# Side-chain replacements in a nanobody against a bacterial DUF2442 domain-containing protein

Target sequence: MFYPRIKDVKPLKDYTLIVAFDNGQIKKYDMRPLIAMPPFDILKDPLLFSMARVEAGGYGISWSDELDLSEYELWEHGELIANADAPPEG

Starting nanobody, numbered sequentially along the chain: QLQLVESGGGLVQAGGSLRLSCTASGSTVLMGWFRQGPGKEREFVASIIVGSGKTYYVDSVKGRFTISRDNAKNTLYLQMNSLKSEDTAVYYCAAVPPGSSDGKIHWGKGTRVTVSS

Co-folded model of the target and the binder:
């Protein structure tokens, strides 16, 4: 089974990533534990953290050529906070 | 309180292999190995994201060391192959629990690895 592609990412000041998937779901992902050690520790600089971008094709997000998180991590371990495309309750 | 118990250190000939283990007493989201050689600062060796299993290595150990984890046993491993004298160090297990707001690393007491020529 494949995972939904990432459509958009919004890094927040509290090191939360708001991640929108192409199936309409929106999840939040807490980066604070990951910035404890390399390679993500450089993201303790909030300007660098704010530079998160969706990789081509939606397979992940990145801050540099060597610093990324996969859609698998964000989908499987993110917390669902909204579903814009959910069918209406009947 | 998260507790980390390392084992597997010892004396090994250059070119040899050794496997380090670290068992965590509670949930973690990030685990890794650091080392401190004689007269040197503690340095990063390898890490693993517990959820996805994605791994990261310092360049000097790539191709020789493998970090892995057994989720059922809550145990982190470091397989060290082709050991060199510069790998001599105290190796520390490191972990970060979920919900850590400051990213504080919890450390084991360390296990000594000596690589003789």
């Amino acid at each position: 089974m494949f995972y939904p592609r990432i459509k958009d990412v919004k890094p927040l000041k509290d090191y939360t990533l708001i991640v929108a998937f192409d199936n309409g779901q929106i999840k939040k992902y807490d980066m604070r534990p990951l910035i404890a050690m390399p390679p993500f520790d450089i993201l303790k600089d909030p300007l660098l953290f704010s530079m998160a971008r969706v990789e081509a094709g939606g397979y992940g997000i990145s801050w540099s050529d060597e610093l990324d998180l996969s859609e698998y991590e964000l989908w499987e371990h993110g917390e669902l906070i909204a579903n814009a495309d959910a069918p209406p309750e009947g | 309180q998260l507790q980390l118990v390392e084992s597997g250190g010892g004396l090994v000939q250059a070119g040899g292999s050794l496997r380090l283990s670290c068992t965590a007493s509670g949930s973690t989201v990030l685990m890794g190995w650091f080392r401190q050689g004689p007269g040197k600062e503690r340095e990063f060796v390898a890490s693993i994201i517990v959820g996805s299993g994605k791994t990261y290595y310092v360049d000097s150990v790539k191709g020789r060391f493998t970090i892995s984890r057994d989720n059922a046993k809550n145990t982190l491993y470091l397989q060290m192959n082709s050991l060199k004298s510069e790998d001599t160090a105290v190796y520390y297990c490191a972990a970060v629990p979920p919900g850590s707001s400051d990213g504080k690393i919890h450390w084991g007491k360390g296990t000594r690895v000596t690589v003789s020529s």

All structures and outcomes here are computed predictions, and none has been checked by experiment.

## Variant 1: K54→R

Binder K54 forms a salt bridge with target D68. K54→R is expected to leave affinity for the target about where it was.

Arginine makes the same salt bridge, so either positive side chain seems to serve. The starting design remains the running best.

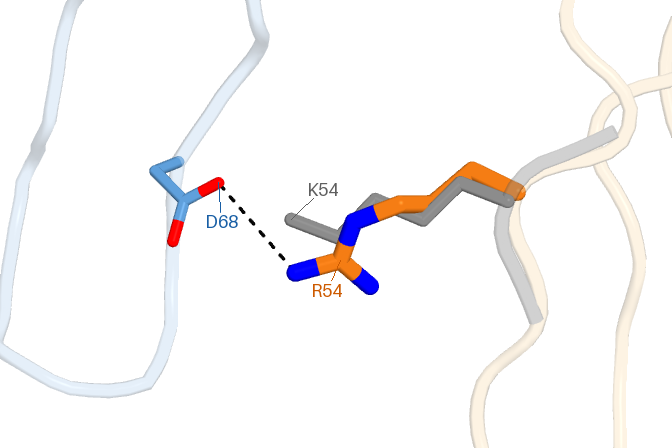
Binder K54→R beside target D68, with the old side chain in gray, the new one in orange and the target in blue. In every panel, a dashed line is a polar contact in that particular model; the text follows the consensus of the predictions, so the two can differ.

## Variant 2: L30→M and I49→L

Binder L30 rests against target L34 and M37, and binder I49 against target L34 and F40. The computed result for this pair of replacements is tighter binding.

L49 keeps the isoleucine's partners, while M30 keeps the leucine's and also reaches target F40. The longer, flexible methionine probably fills this hydrophobic patch better, although this variant alone cannot divide the credit. Both replacements enter the running best.

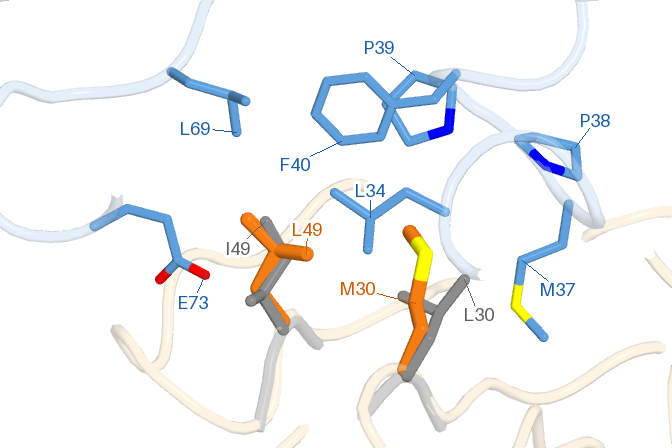
Binder L30→M and I49→L among target residues including L34, M37 and F40.

## Variant 3: S47→H and V96→M

Binder S47 hydrogen-bonds to the backbone of target P38, and binder V96 touches target P33 and A36. Predicted affinity after these replacements is greatly reduced.

No reliable complex emerges, so there are no new contacts to read. Histidine may be too large to reproduce serine's short-range bond, but methionine could also be responsible. Neither is kept.

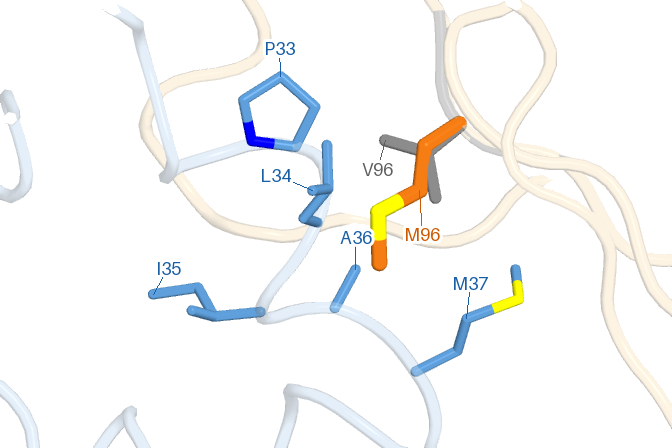
Binder V96→M laid onto the earlier design's pose, beside target P33 through M37.

## Variant 4: V96→Q

This time binder V96, which contacts target P33 and A36, is replaced alone. V96→Q is expected to raise affinity for the target substantially.

Glutamine touches the same residues, so the contacts don't explain the gain. Its longer chain, unbranched near the backbone and polar at the tip, may fit this surface more comfortably. Q96 joins the running best.

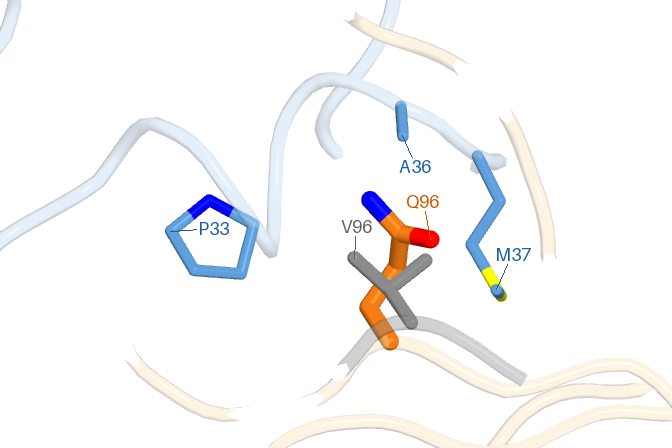
Binder V96→Q with target P33, A36 and M37.

## Variant 5: S47→R and G99→A

Binder S47 supplies the hydrogen bond to the target's P38 backbone, while binder G99 only grazes target D30, R32 and P33. Binding is computed to be much weaker with these replacements.

The nanobody cannot be placed with confidence. Arginine could crowd the serine's site, or alanine could disturb a loop shape that depends on glycine. The running best stands.

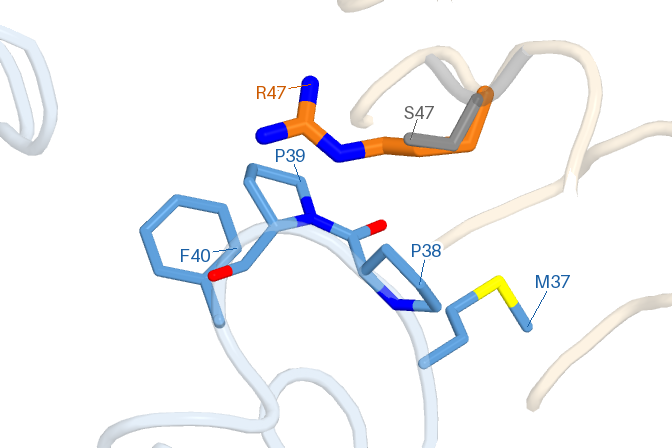
Binder S47→R overlaid on the earlier design's pose, near target M37, P38, P39 and F40.

## Variant 6: Y56→L

The ring of binder Y56 lies against target P39 and F40. After Y56→L, predicted affinity falls sharply.

There is no trustworthy bound structure, and here a single replacement is responsible. Aromatic rings pair well with proline and phenylalanine, and leucine probably lacks the reach and flat face to do that job. Y56 stays.

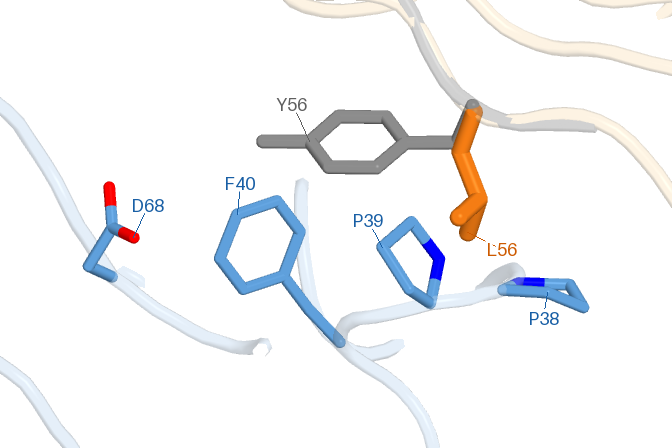
Binder Y56→L laid onto the earlier design's pose, with target P38, P39, F40 and D68.

## Variant 7: V29→I

Binder V29 touches target P33, and isoleucine enlarges it by one carbon. V29→I is expected to lower affinity for the target substantially.

I29 reaches target L34 as well as P33. Binder Q96 also gains a hydrogen bond to the target's P33 backbone and a contact with target M37. These additions don't account for the loss, though the extra bulk might strain the local fit. V29 is retained.

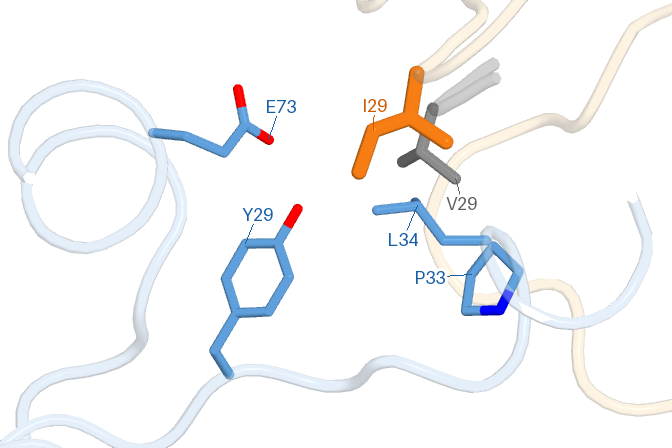
Binder V29→I with target Y29, P33, L34 and E73.

## Variant 8: Q96→V and S101→D

Binder Q96 meets target P33 and A36, and binder S101 meets target R32. The calculation gives weaker binding for this pair.

Both new residues keep those partners, but D101 forms no salt bridge with target R32 despite the opposite charges. Given variant 4, losing glutamine is the likely cost, and the aspartate's own effect is unresolved. Neither replacement goes forward.

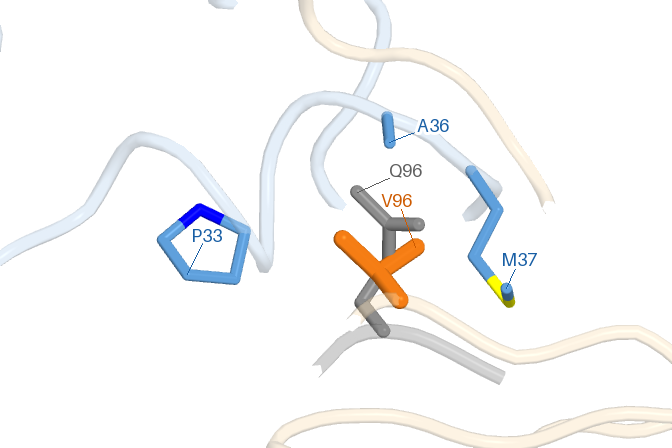
Binder Q96→V beside target P33, A36 and M37.

## Variant 9: S52→N

Binder S52 sits against target Y72, and its backbone hydrogen-bonds to target E73. Modelled affinity after S52→N is essentially unchanged.

Asparagine preserves both interactions, plausibly because a backbone bond asks little of the side chain. Elsewhere, the backbone of binder G51 gains a hydrogen bond to target H77, while binder S101 loses contact with target R32. The running best keeps serine.

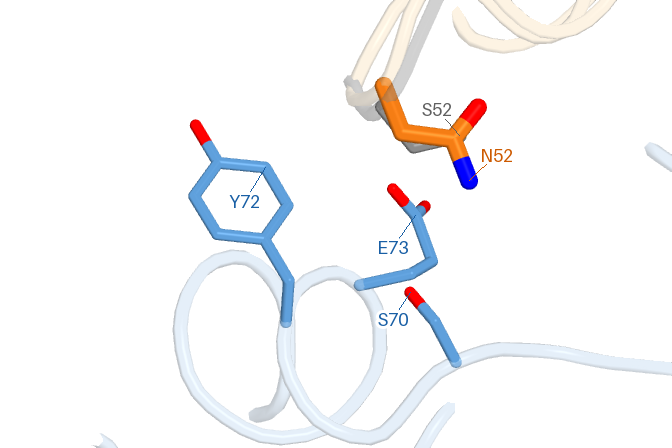
Binder S52→N with target S70, Y72 and E73.

## Variant 10: Y56→I and Q96→W

Binder Y56 covers target P39 and F40, while binder Q96 contacts target P33 and A36. Together, these replacements are expected to lower affinity by a wide margin.

The prediction finds no convincing way to bind. Removing the ring at 56 may be enough, as it was with leucine, so this says little about tryptophan at 96. Both are dropped.

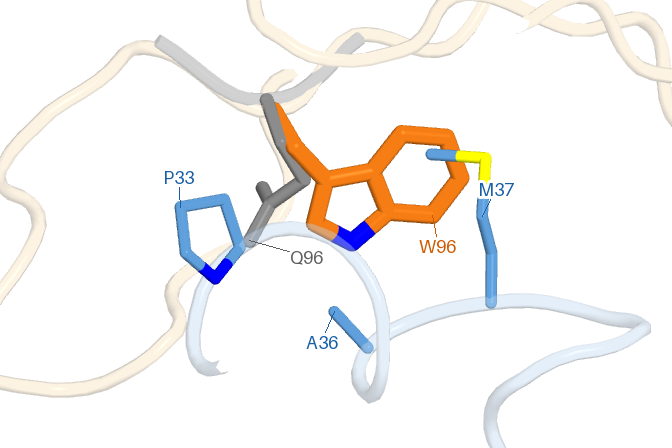
Binder Q96→W superimposed on the earlier design's pose, with target P33, A36 and M37.

## Variant 11: G99→W and G103→I

Binder G99 brushes target D30, R32 and P33, and binder G103 lightly contacts target A36. Computed binding is weaker with these two replacements.

I103 now lies against target Y15, R32, I35 and A36, but W99 finds no lasting partner and binder S101 loses target R32. Glycine permits backbone angles that other residues resist, so the cost to the loop may outweigh the added contact. Both glycines stay.

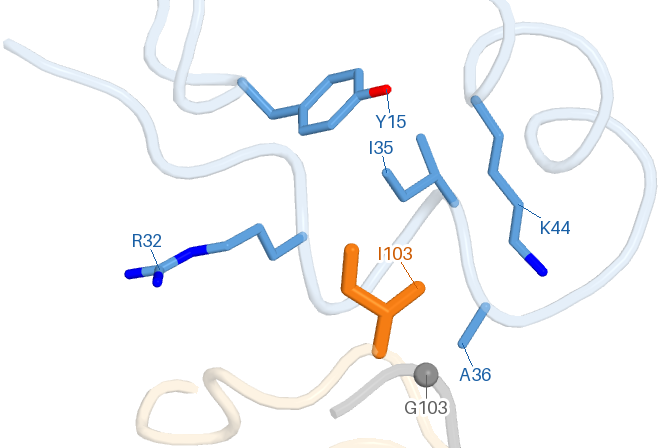
Binder G103→I with target Y15, R32, I35, A36 and K44.

## Variant 12: L49→I and D102→F

Binder L49 currently touches target L34 and E73, whereas binder D102 has no consistent target contact. Predicted affinity after these replacements is improved.

I49 keeps those partners and adds target F40. F102 settles against target Y15, R32, I35, A36 and K44, where its ring probably suits the nonpolar groups and the carbon stems of the basic side chains. Binder A94 gains contact with target M37, and the binder's G99 backbone bonds to target R32, which binder S101 no longer touches. The ring is a tempting explanation, but neither replacement is isolated. Both enter the running best.

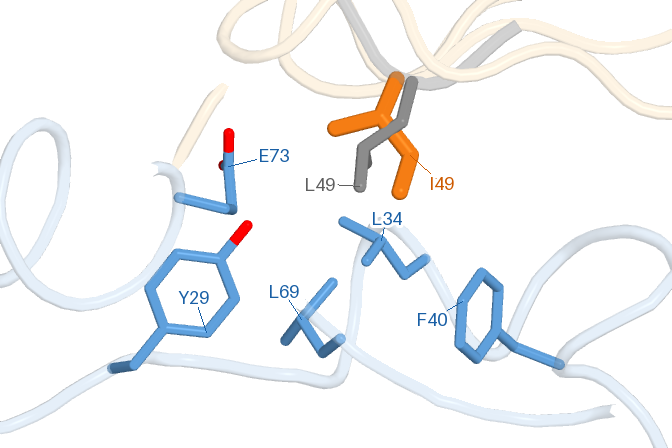
Binder L49→I with target Y29, L34, F40, L69 and E73.

## Variant 13: K54→Y and S100→E

Binder K54 pairs with target D68, and binder S100 skims target R32 and P33. These replacements are expected to lower affinity for the target.

Y54 touches target S70 instead of making the salt bridge, and E100 hardly reaches target R32. Binder A94 and G99 also lose their recently gained interactions. Since arginine was tolerated at 54, losing the positive charge is a plausible cause, though E100 may contribute. Neither is adopted.

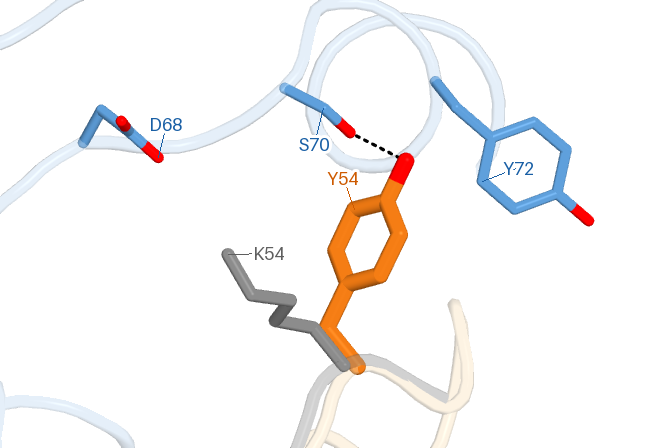
Binder K54→Y with target D68, S70 and Y72.

## Variant 14: M30→L

Binder M30 spans target L34, M37 and F40. Restoring the original leucine is computed to weaken binding.

L30 holds on to target L34 and M37 but loses F40. This isolates one replacement from variant 2 and supports the idea that methionine's reach matters. M30 stays in the running best.

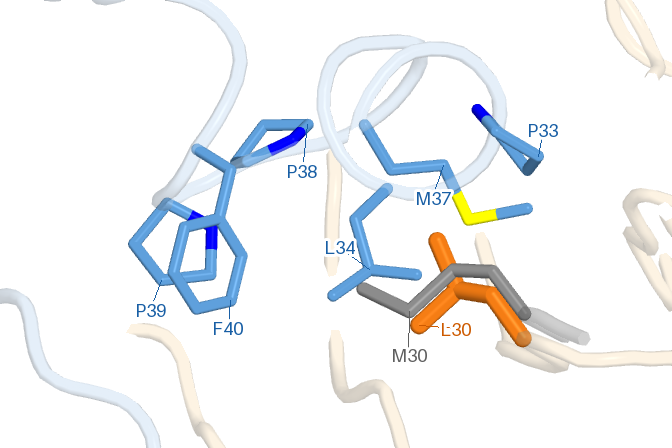
Binder M30→L among target residues including L34, M37 and F40.

## Variant 15: Q96→V and F102→L

Binder Q96 touches target P33 and A36, and binder F102 covers target Y15, R32, I35, A36 and K44. With both replaced, predicted affinity is reduced.

V96 retains only target P33, and L102 merely grazes target R32. Binder S47 picks up target M37, but binder A94 loses it, and the bond from binder G99 to target R32 disappears. Leucine seems too short to substitute for the ring, although valine probably costs something too. Both are discarded.

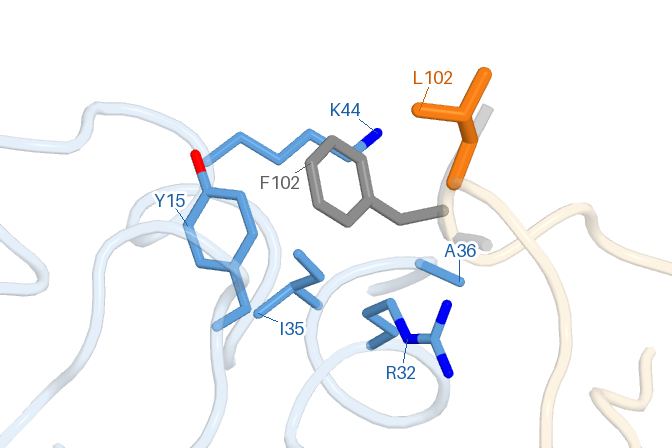
Binder F102→L with target Y15, R32, I35, A36 and K44.

## Variant 16: Q96→I and F102→D

Again the replacements affect binder Q96, beside target P33 and A36, and binder F102, on the patch around target Y15 and I35. This pair is expected to lower affinity greatly.

I96 keeps the glutamine's partners and adds target M37, but D102 makes no stable contact, and the binder's A94 and G99 interactions vanish. A small charged residue probably cannot use the ring's patch. Isoleucine, branched near the backbone like valine, may add to the loss. The running best is unchanged.

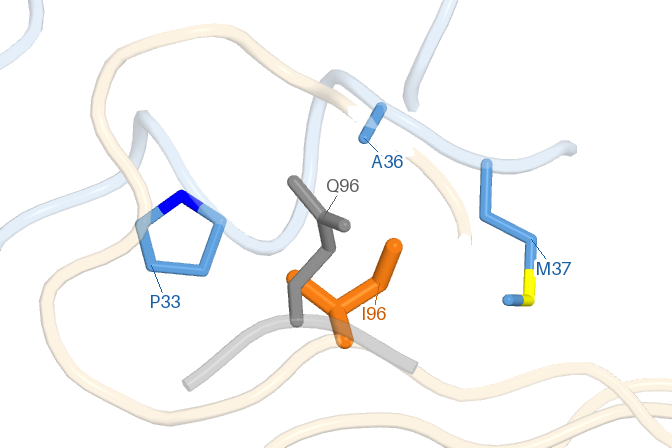
Binder Q96→I beside target P33, A36 and M37.

## Variant 17: G32→W

Binder G32 makes only faint contact with target M37. The computed result for G32→W is far weaker binding.

No dependable complex is predicted. The space beside this glycine may be where target M37 needs to sit, or tryptophan may clash with the nanobody's own side chains. Faint contact need not mean spare room, and G32 is kept.

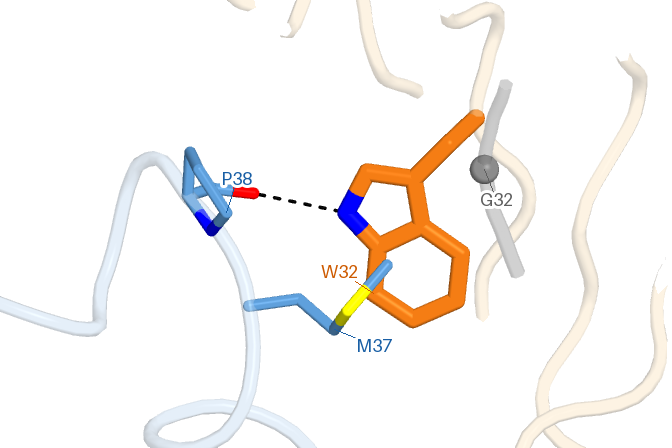
Binder G32→W laid onto the earlier design's pose, beside target M37 and P38.

## Variant 18: A94→Y and G99→D

Binder A94 touches target M37, and the backbone of binder G99 hydrogen-bonds to target R32. Predicted affinity after these replacements is severely reduced.

The bound arrangement becomes too uncertain to interpret. Tyrosine might crowd target M37, and aspartate might distort the loop, but their effects cannot be separated. Neither is carried forward.

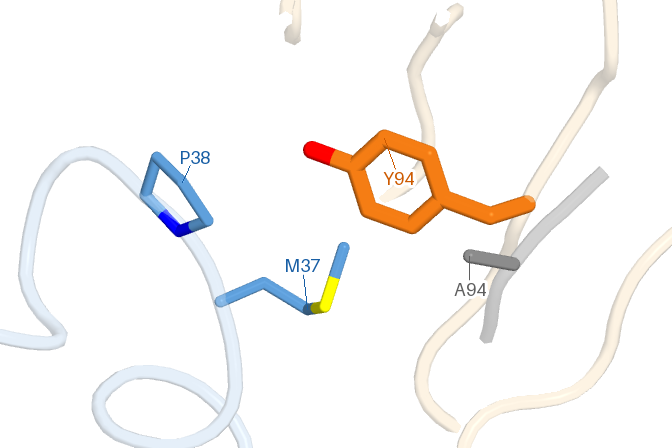
Binder A94→Y overlaid on the earlier design's pose, with target M37 and P38.

## Variant 19: Q96→I and S100→W

Binder Q96 rests on target P33 and A36, while binder S100 just reaches target R32 and P33. These replacements are expected to lower affinity steeply.

The nanobody has no well-defined position on the target. I96 still allowed a modelled complex in variant 16, which suggests that tryptophan adds trouble of its own, though the variants also differ at 102. Both replacements are dropped.

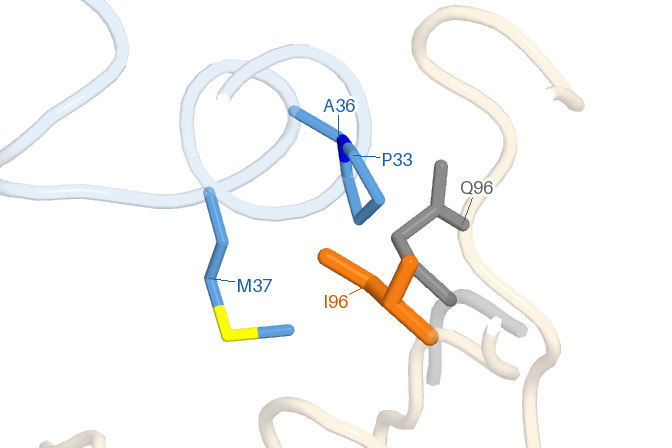
Binder Q96→I with target P33, A36 and M37.

## The best design and what the predictions favor

Variant 12 is the best overall, with much stronger predicted binding than the start and a confidently modelled interface. It carries L30→M, V96→Q and D102→F, with position 49 back at its original isoleucine.

Final sequence: QLQLVESGGGLVQAGGSLRLSCTASGSTVMMGWFRQGPGKEREFVASIIVGSGKTYYVDSVKGRFTISRDNAKNTLYLQMNSLKSEDTAVYYCAAQPPGSSFGKIHWGKGTRVTVSS

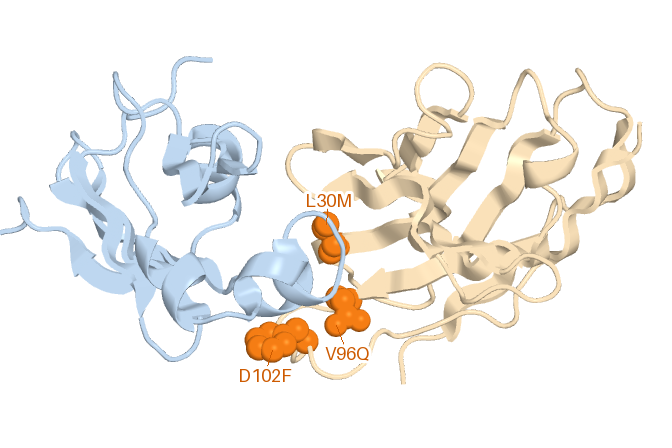
The whole final complex, with the target in pale blue, the binder in pale orange and side chains that differ from the start as orange spheres.

The predictions favor a close, mostly nonpolar fit around the target's stretch from P33 to F40. On the binder, that means methionine at 30 to reach target F40, an aliphatic residue at 49 and the tyrosine ring at 56, supported by F34, F44 and I105, which were never varied. Glutamine is clearly preferred to valine at 96. Phenylalanine at 102 extends the interface toward target Y15 and K44, which neither leucine nor aspartate manages, although it was never changed alone.

Among the polar contacts, the predictions favor lysine or arginine at binder position 54 for target D68, and keeping binder S47 for the target's P38 backbone. Binder position 52 accepts serine or asparagine.

The main thing they discourage is bulk at the binder's small residues. V29→I and G32→W each carry a large predicted penalty, and every variant enlarging S47, A94, G99, S100 or G103 also fares worse, though always with a second replacement present. Added contacts alone are a poor guide, since several variants gain them while losing predicted affinity.